The target is a DUF2007 domain-containing protein from Bacteroidota: MKEDWVKVFESREILKTKLVEDALKQQGVESHILERPDSAIPSLGAATLYAPQDKAQKALEIIRTIDFSAVEED

The starting binder is an antibody Fv: VH: QVQLVQSGAEVKKPGASVKVSCKASGYIMNTDVFHWVRQAPGQGLEWMGRILLFGADTKYAPRLQDRVTMTRDTSTSTVYMELSSLRSEDTAVYYCARTDLITSDFYWGQGTTVTVSS VL: DVVMTQSPLSLPVTLGQPASISCKSSQSVVYTNGINYLHWFQQRPGQSPRRLIYKASNRDSGVPDRFSGSGSGTDFTLKISRVEAEDVGVYYCMQNLNARATFGQGTRLEIK

The site spans a target helix carrying Leu19, Asp22, Ala23 and Gln26, and an acidic stretch from Asp67 to Asp74. Initially, the heavy chain covers the helix and both chains contact the acidic stretch. Numbering is sequential along each chain. All structures and outcomes here are computed by a model, not measured. Each step modifies the parent sequence, the best design so far.

## Step 1: light-chain N98S

This CDR-L3 swap ranks lower than the start. Light-chain Asn98 hydrogen-bonds to target Ser69 through its backbone, whereas the serine variant cannot be placed reliably. Serine has the same backbone atoms, so that contact does not explain the drop.

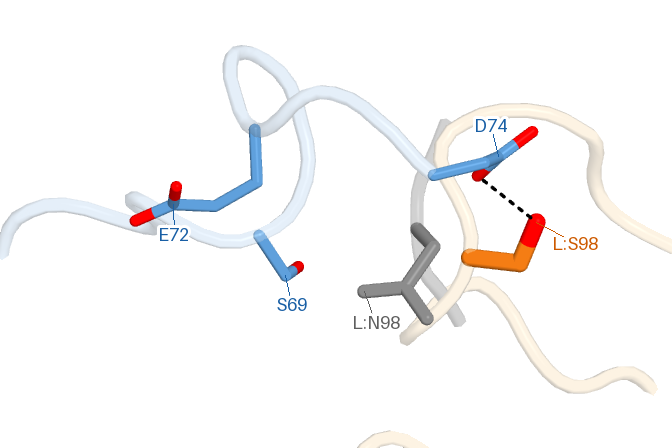
Light-chain N98S, with the old side chain gray, the new one orange, and target Ser69, Glu72 and Asp74 blue. These views use one predicted model apiece and draw its polar contacts as dashes; some don't hold up in repeat predictions, and the text doesn't count them.

## Step 2: light-chain A99R

The neighbouring swap leaves the ranking about level and is not kept. Arginine preserves alanine's contacts with target Ser69 and Ala70, adding packing against Val71 and Glu72 and a salt bridge to Glu73. Meanwhile, heavy-chain Leu52 loses target Val71. Extra contacts need not mean a better design.

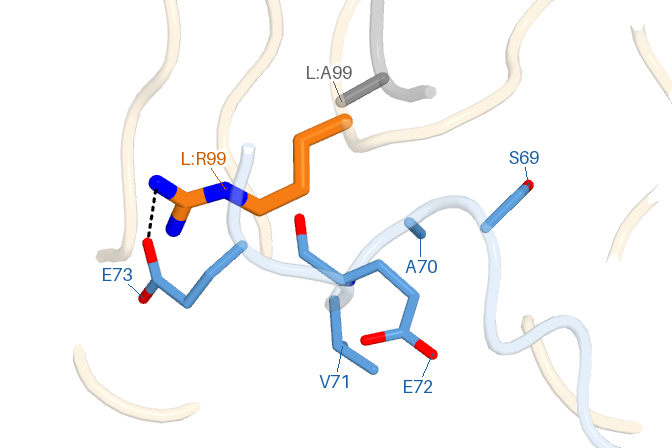
Light-chain A99R with target Ser69 through Glu73.

## Step 3: heavy-chain L52P

Proline in CDR-H2 is predicted to destabilize the complex. The parent's leucine rests against target Val71, while the variant has no dependable binding geometry. Proline may distort the loop by restricting its backbone.

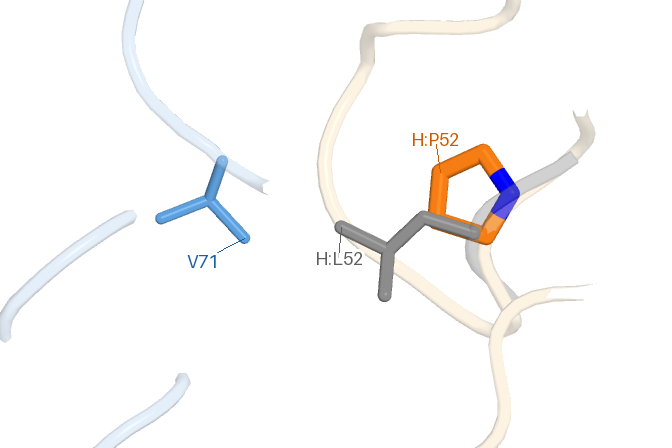
Heavy-chain L52P, overlaid on the parent's pose, with target Val71.

## Step 4: heavy-chain T99H and light-chain N98K

Together, these swaps outperform the parent sequence in silico and are carried forward. In CDR-H3, Thr99 has no consistent partner, but histidine touches and hydrogen-bonds to target Asp67. Heavy-chain Ser104 and light-chain Lys55 also engage that aspartate, by a hydrogen bond and a salt bridge respectively.

Light-chain position 98 trades its backbone bond to target Ser69 for packing against Asp74. Hydrogen-bond donors and positive charge plausibly suit this acidic stretch, though neither swap can be credited alone.

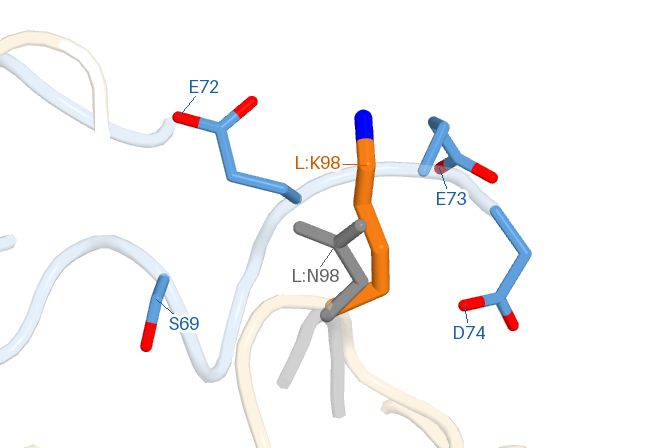
Light-chain N98K with target Ser69, Glu72, Glu73 and Asp74.

## Step 5: light-chain N96Y and A99D

This CDR-L3 pair ranks lower. Tyrosine contacts target Ala70 in place of asparagine's backbone bond to Ser69. Aspartate keeps alanine's backbone bond to target Glu72 but loses the one to Asp74, and light-chain Arg100 also loses contacts there. Repulsion between acids may contribute, but so may the tyrosine.

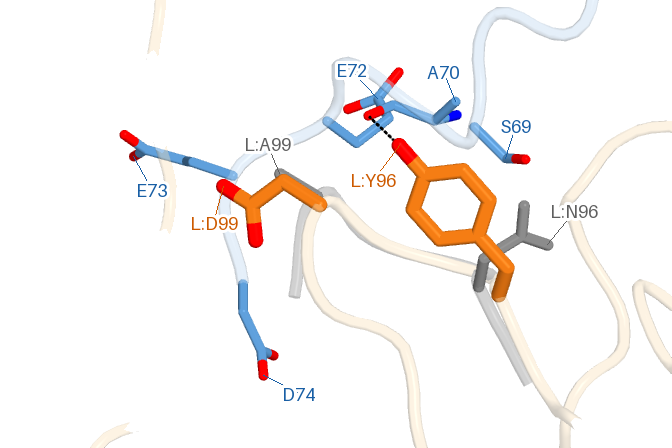
Light-chain N96Y and A99D with target Ser69, Ala70 and Glu72 through Asp74.

## Step 6: heavy-chain V33W

Tryptophan at this CDR-H1 position ranks far lower. Valine only grazes target Ala70, and the variant yields no trustworthy complex. There is probably too little room for a large ring.

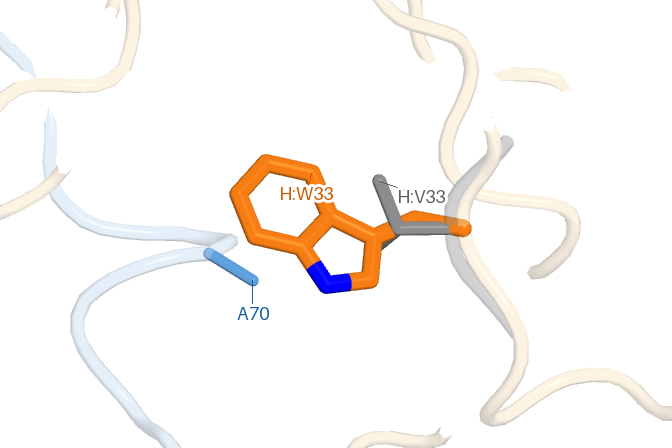
Heavy-chain V33W with target Ala70.

## Step 7: heavy-chain M29Y and I102W

These swaps are predicted to destabilize the complex severely. In the parent, heavy-chain Met29 and Ile102 both lean on target Gln26, and the isoleucine also meets Ala23 and bonds to Thr65 through its backbone. The variant's placement is uncertain, and either aromatic ring might crowd the helix.

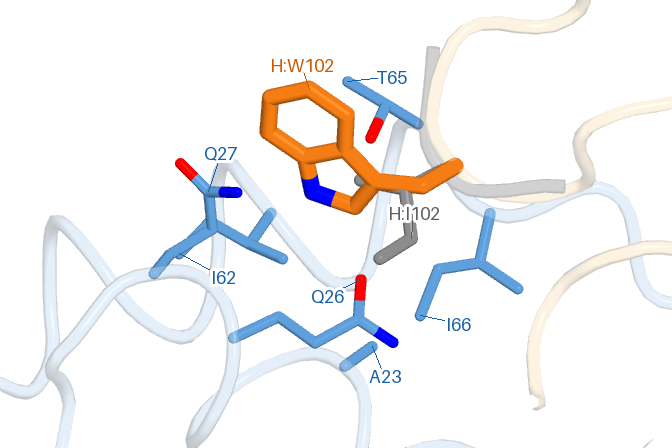
Heavy-chain I102W with target residues including Ala23, Gln26 and Thr65.

## Step 8: heavy-chain L101H

This CDR-H3 swap underperforms by a wide margin in silico. Leucine pairs its backbone with that of target Asp67, and with histidine the model settles on no clear arrangement. A polar ring may fit poorly near nonpolar target Leu19, Ala70 and Val71.

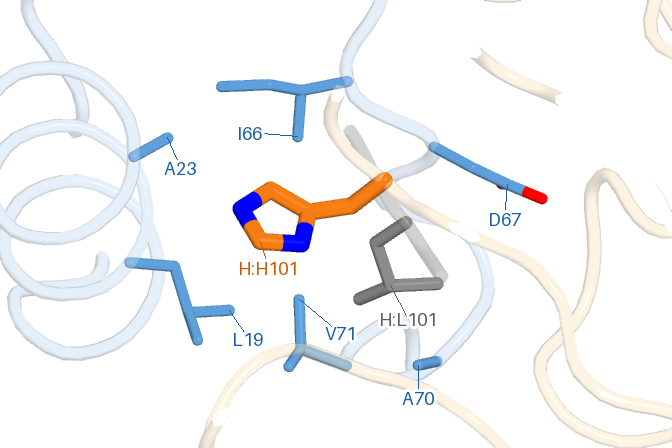
Heavy-chain L101H with target residues including Leu19, Asp67, Ala70 and Val71.

## Step 9: light-chain Y31R

Arginine in CDR-L1 ranks lower. Tyrosine lies against target Phe68, Ser69 and Glu72 and hydrogen-bonds to the glutamate. Arginine contacts only Glu72, forming a salt bridge that apparently cannot replace the ring's broader packing. Heavy-chain His99 also loses its hydrogen bond to target Asp67.

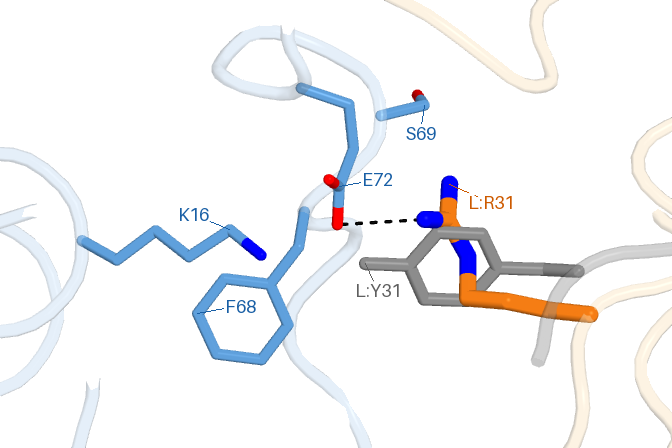
Light-chain Y31R with target Lys16, Phe68, Ser69 and Glu72.

## Step 10: light-chain L97V

This CDR-L3 swap is predicted to stabilize the complex and joins the parent sequence. Both leucine and valine merely brush the target. Nearby, light-chain Ala99 gains a backbone bond to target Ser69 and packing against Val71, while losing its bond to Asp74. The benefit may therefore be indirect, arising from how the loop sits.

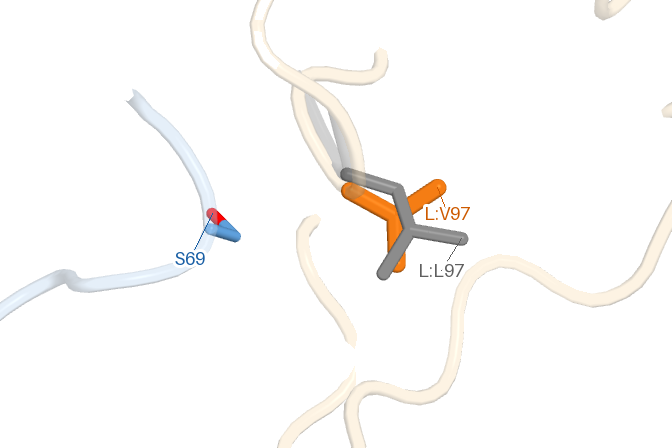
Light-chain L97V with target Ser69.

## Step 11: heavy-chain H99Q

Glutamine underperforms histidine in silico. It still hydrogen-bonds to target Asp67 but no longer packs against it, suggesting that the ring offers shape as well as polarity. Heavy-chain Leu52 and light-chain Lys98 also lose packing.

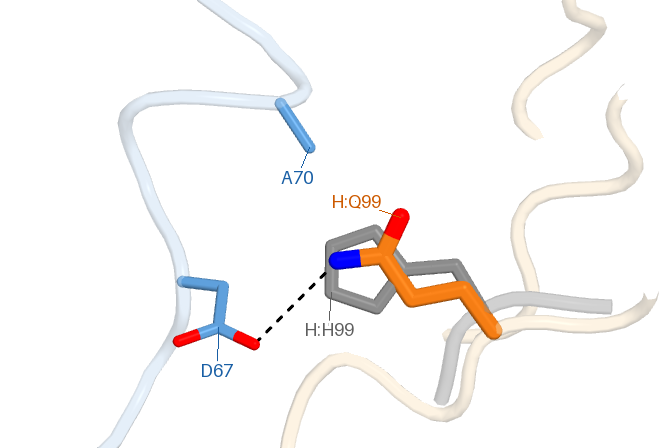
Heavy-chain H99Q with target Asp67 and Ala70.

## Step 12: heavy-chain L101V and light-chain Y37F

The pair ranks lower. Valine retains the backbone bond to target Asp67 and adds packing there and on Leu19. In CDR-L1, phenylalanine keeps tyrosine's packing but lacks the hydroxyl for bonding to target Asp67. That loss is a plausible cause, although the swaps are not tested separately.

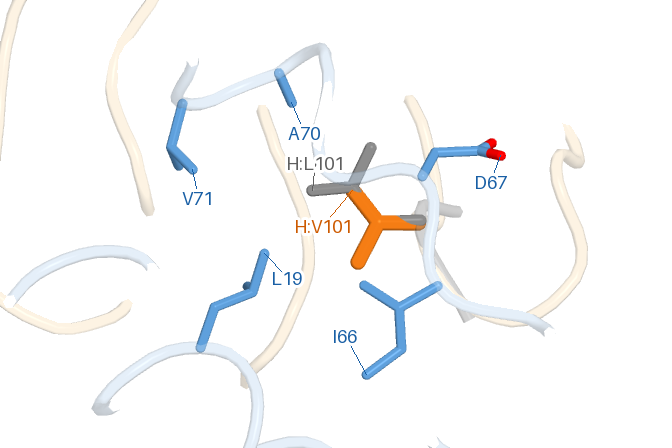
Heavy-chain L101V with target residues including Leu19 and Asp67.

## Step 13: heavy-chain I102R

Arginine at this CDR-H3 position ranks higher and is kept. Like isoleucine, it rests on target Ala23, but it also reaches Gln26 and Gln27, hydrogen-bonding to the former. A flexible chain with a polar tip seems suited to this partly polar patch.

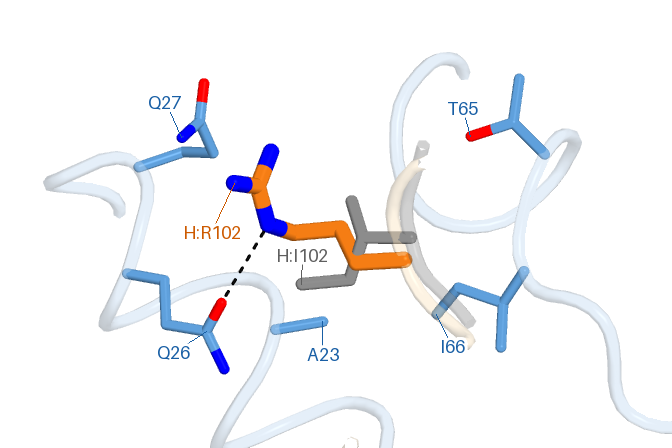
Heavy-chain I102R with target residues including Ala23, Gln26 and Gln27.

## Step 14: heavy-chain F54L

This CDR-H2 swap outperforms the parent sequence in silico and is carried forward. Phenylalanine touches target Leu15 and Lys18, and leucine adds Leu19. Heavy-chain Leu101 gains packing against target Leu19 and Ala70, as does heavy-chain Thr31 against target Asp22. The fit may be closer, though these contacts need not be what drives the gain.

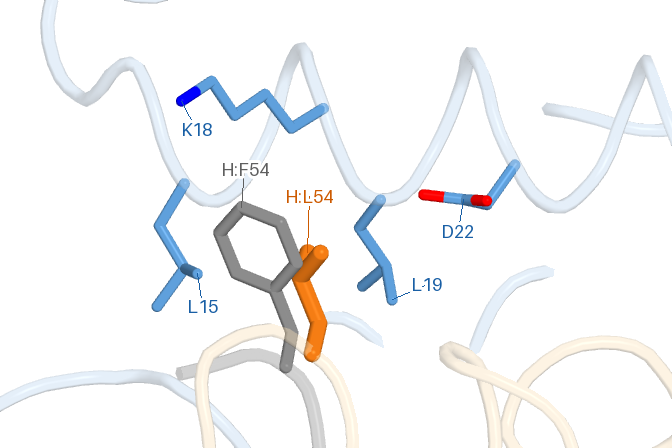
Heavy-chain F54L with target Leu15, Lys18, Leu19 and Asp22.

## Step 15: heavy-chain L101D and light-chain Y31L

A large destabilization is predicted for this pair. The parent's leucine sits against target Leu19 and Ala70, and its tyrosine against Phe68, Ser69 and Glu72. The variant cannot be positioned with confidence. Placing an acid beside target Asp67 could be costly, as could removing the tyrosine ring.

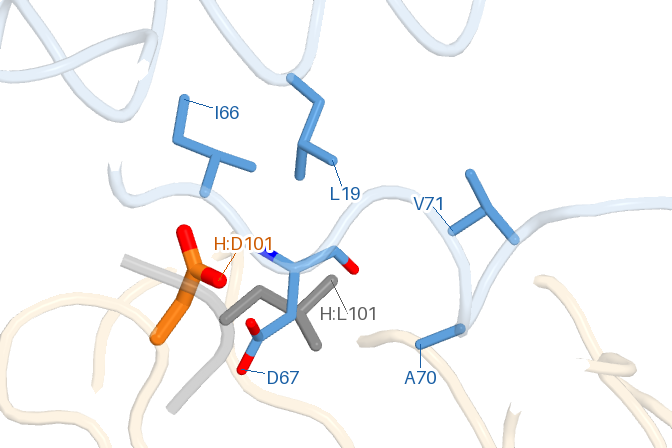
Heavy-chain L101D, overlaid on the parent's pose, with target residues including Leu19, Asp67 and Ala70.

## Step 16: heavy-chain L54Y

Tyrosine ranks about even with leucine, which stays. It keeps target Leu15 and Lys18 but gives up Leu19, along with the other packing gained in step 14. Since tyrosine makes the contacts phenylalanine did yet matches leucine, contacts alone do not explain the preferences here.

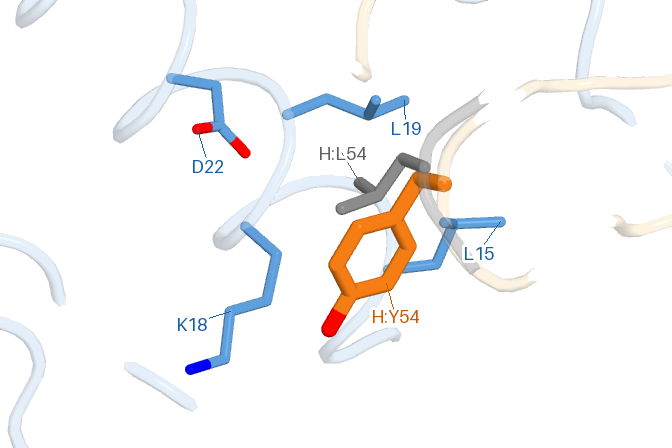
Heavy-chain L54Y with target Leu15, Lys18, Leu19 and Asp22.

## What the predictions favor

The best design comes from step 14 and ranks far above the start, with a confidently modelled interface. It carries heavy-chain F54L, T99H and I102R, plus light-chain L97V and N98K.

Its sequence is: VH: QVQLVQSGAEVKKPGASVKVSCKASGYIMNTDVFHWVRQAPGQGLEWMGRILLLGADTKYAPRLQDRVTMTRDTSTSTVYMELSSLRSEDTAVYYCARHDLRTSDFYWGQGTTVTVSS VL: DVVMTQSPLSLPVTLGQPASISCKSSQSVVYTNGINYLHWFQQRPGQSPRRLIYKASNRDSGVPDRFSGSGSGTDFTLKISRVEAEDVGVYYCMQNVKARATFGQGTRLEIK

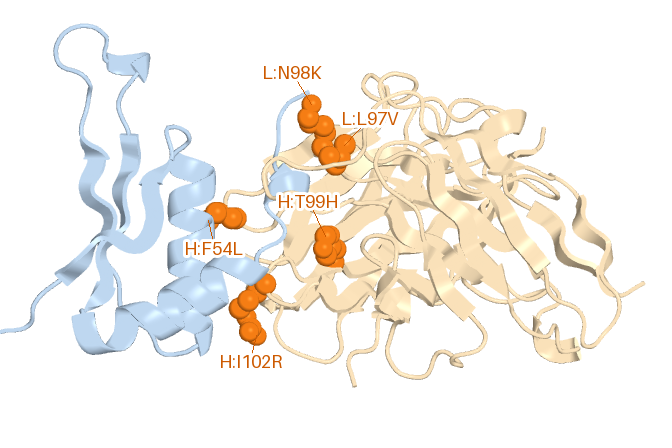
The final complex, with the target pale blue, the binder pale orange and side chains that differ from the start as orange spheres.

Along the acidic stretch, the predictions favor surrounding target Asp67 with hydrogen-bond donors and positive charge: heavy-chain His99 and Ser104, and light-chain Tyr37 and Lys55. Light-chain Tyr31 supplies broad aromatic packing. In CDR-L3, valine is preferred to leucine at position 97, the backbone bonds to target Ser69 and Glu72, and light-chain Lys98 and Arg100 meet target Asp74.

Against the helix, they favor nonpolar leucine at heavy-chain 101, long, polar-tipped arginine at 102, and leucine or tyrosine at 54. They argue against proline at heavy-chain 52, tryptophan at 33 and histidine at 101, and against trading the ring of light-chain Tyr31 for a salt bridge. Adding acids near the acidic stretch or removing the hydroxyl of light-chain Tyr37 also looks unfavorable, though that evidence comes only from paired swaps.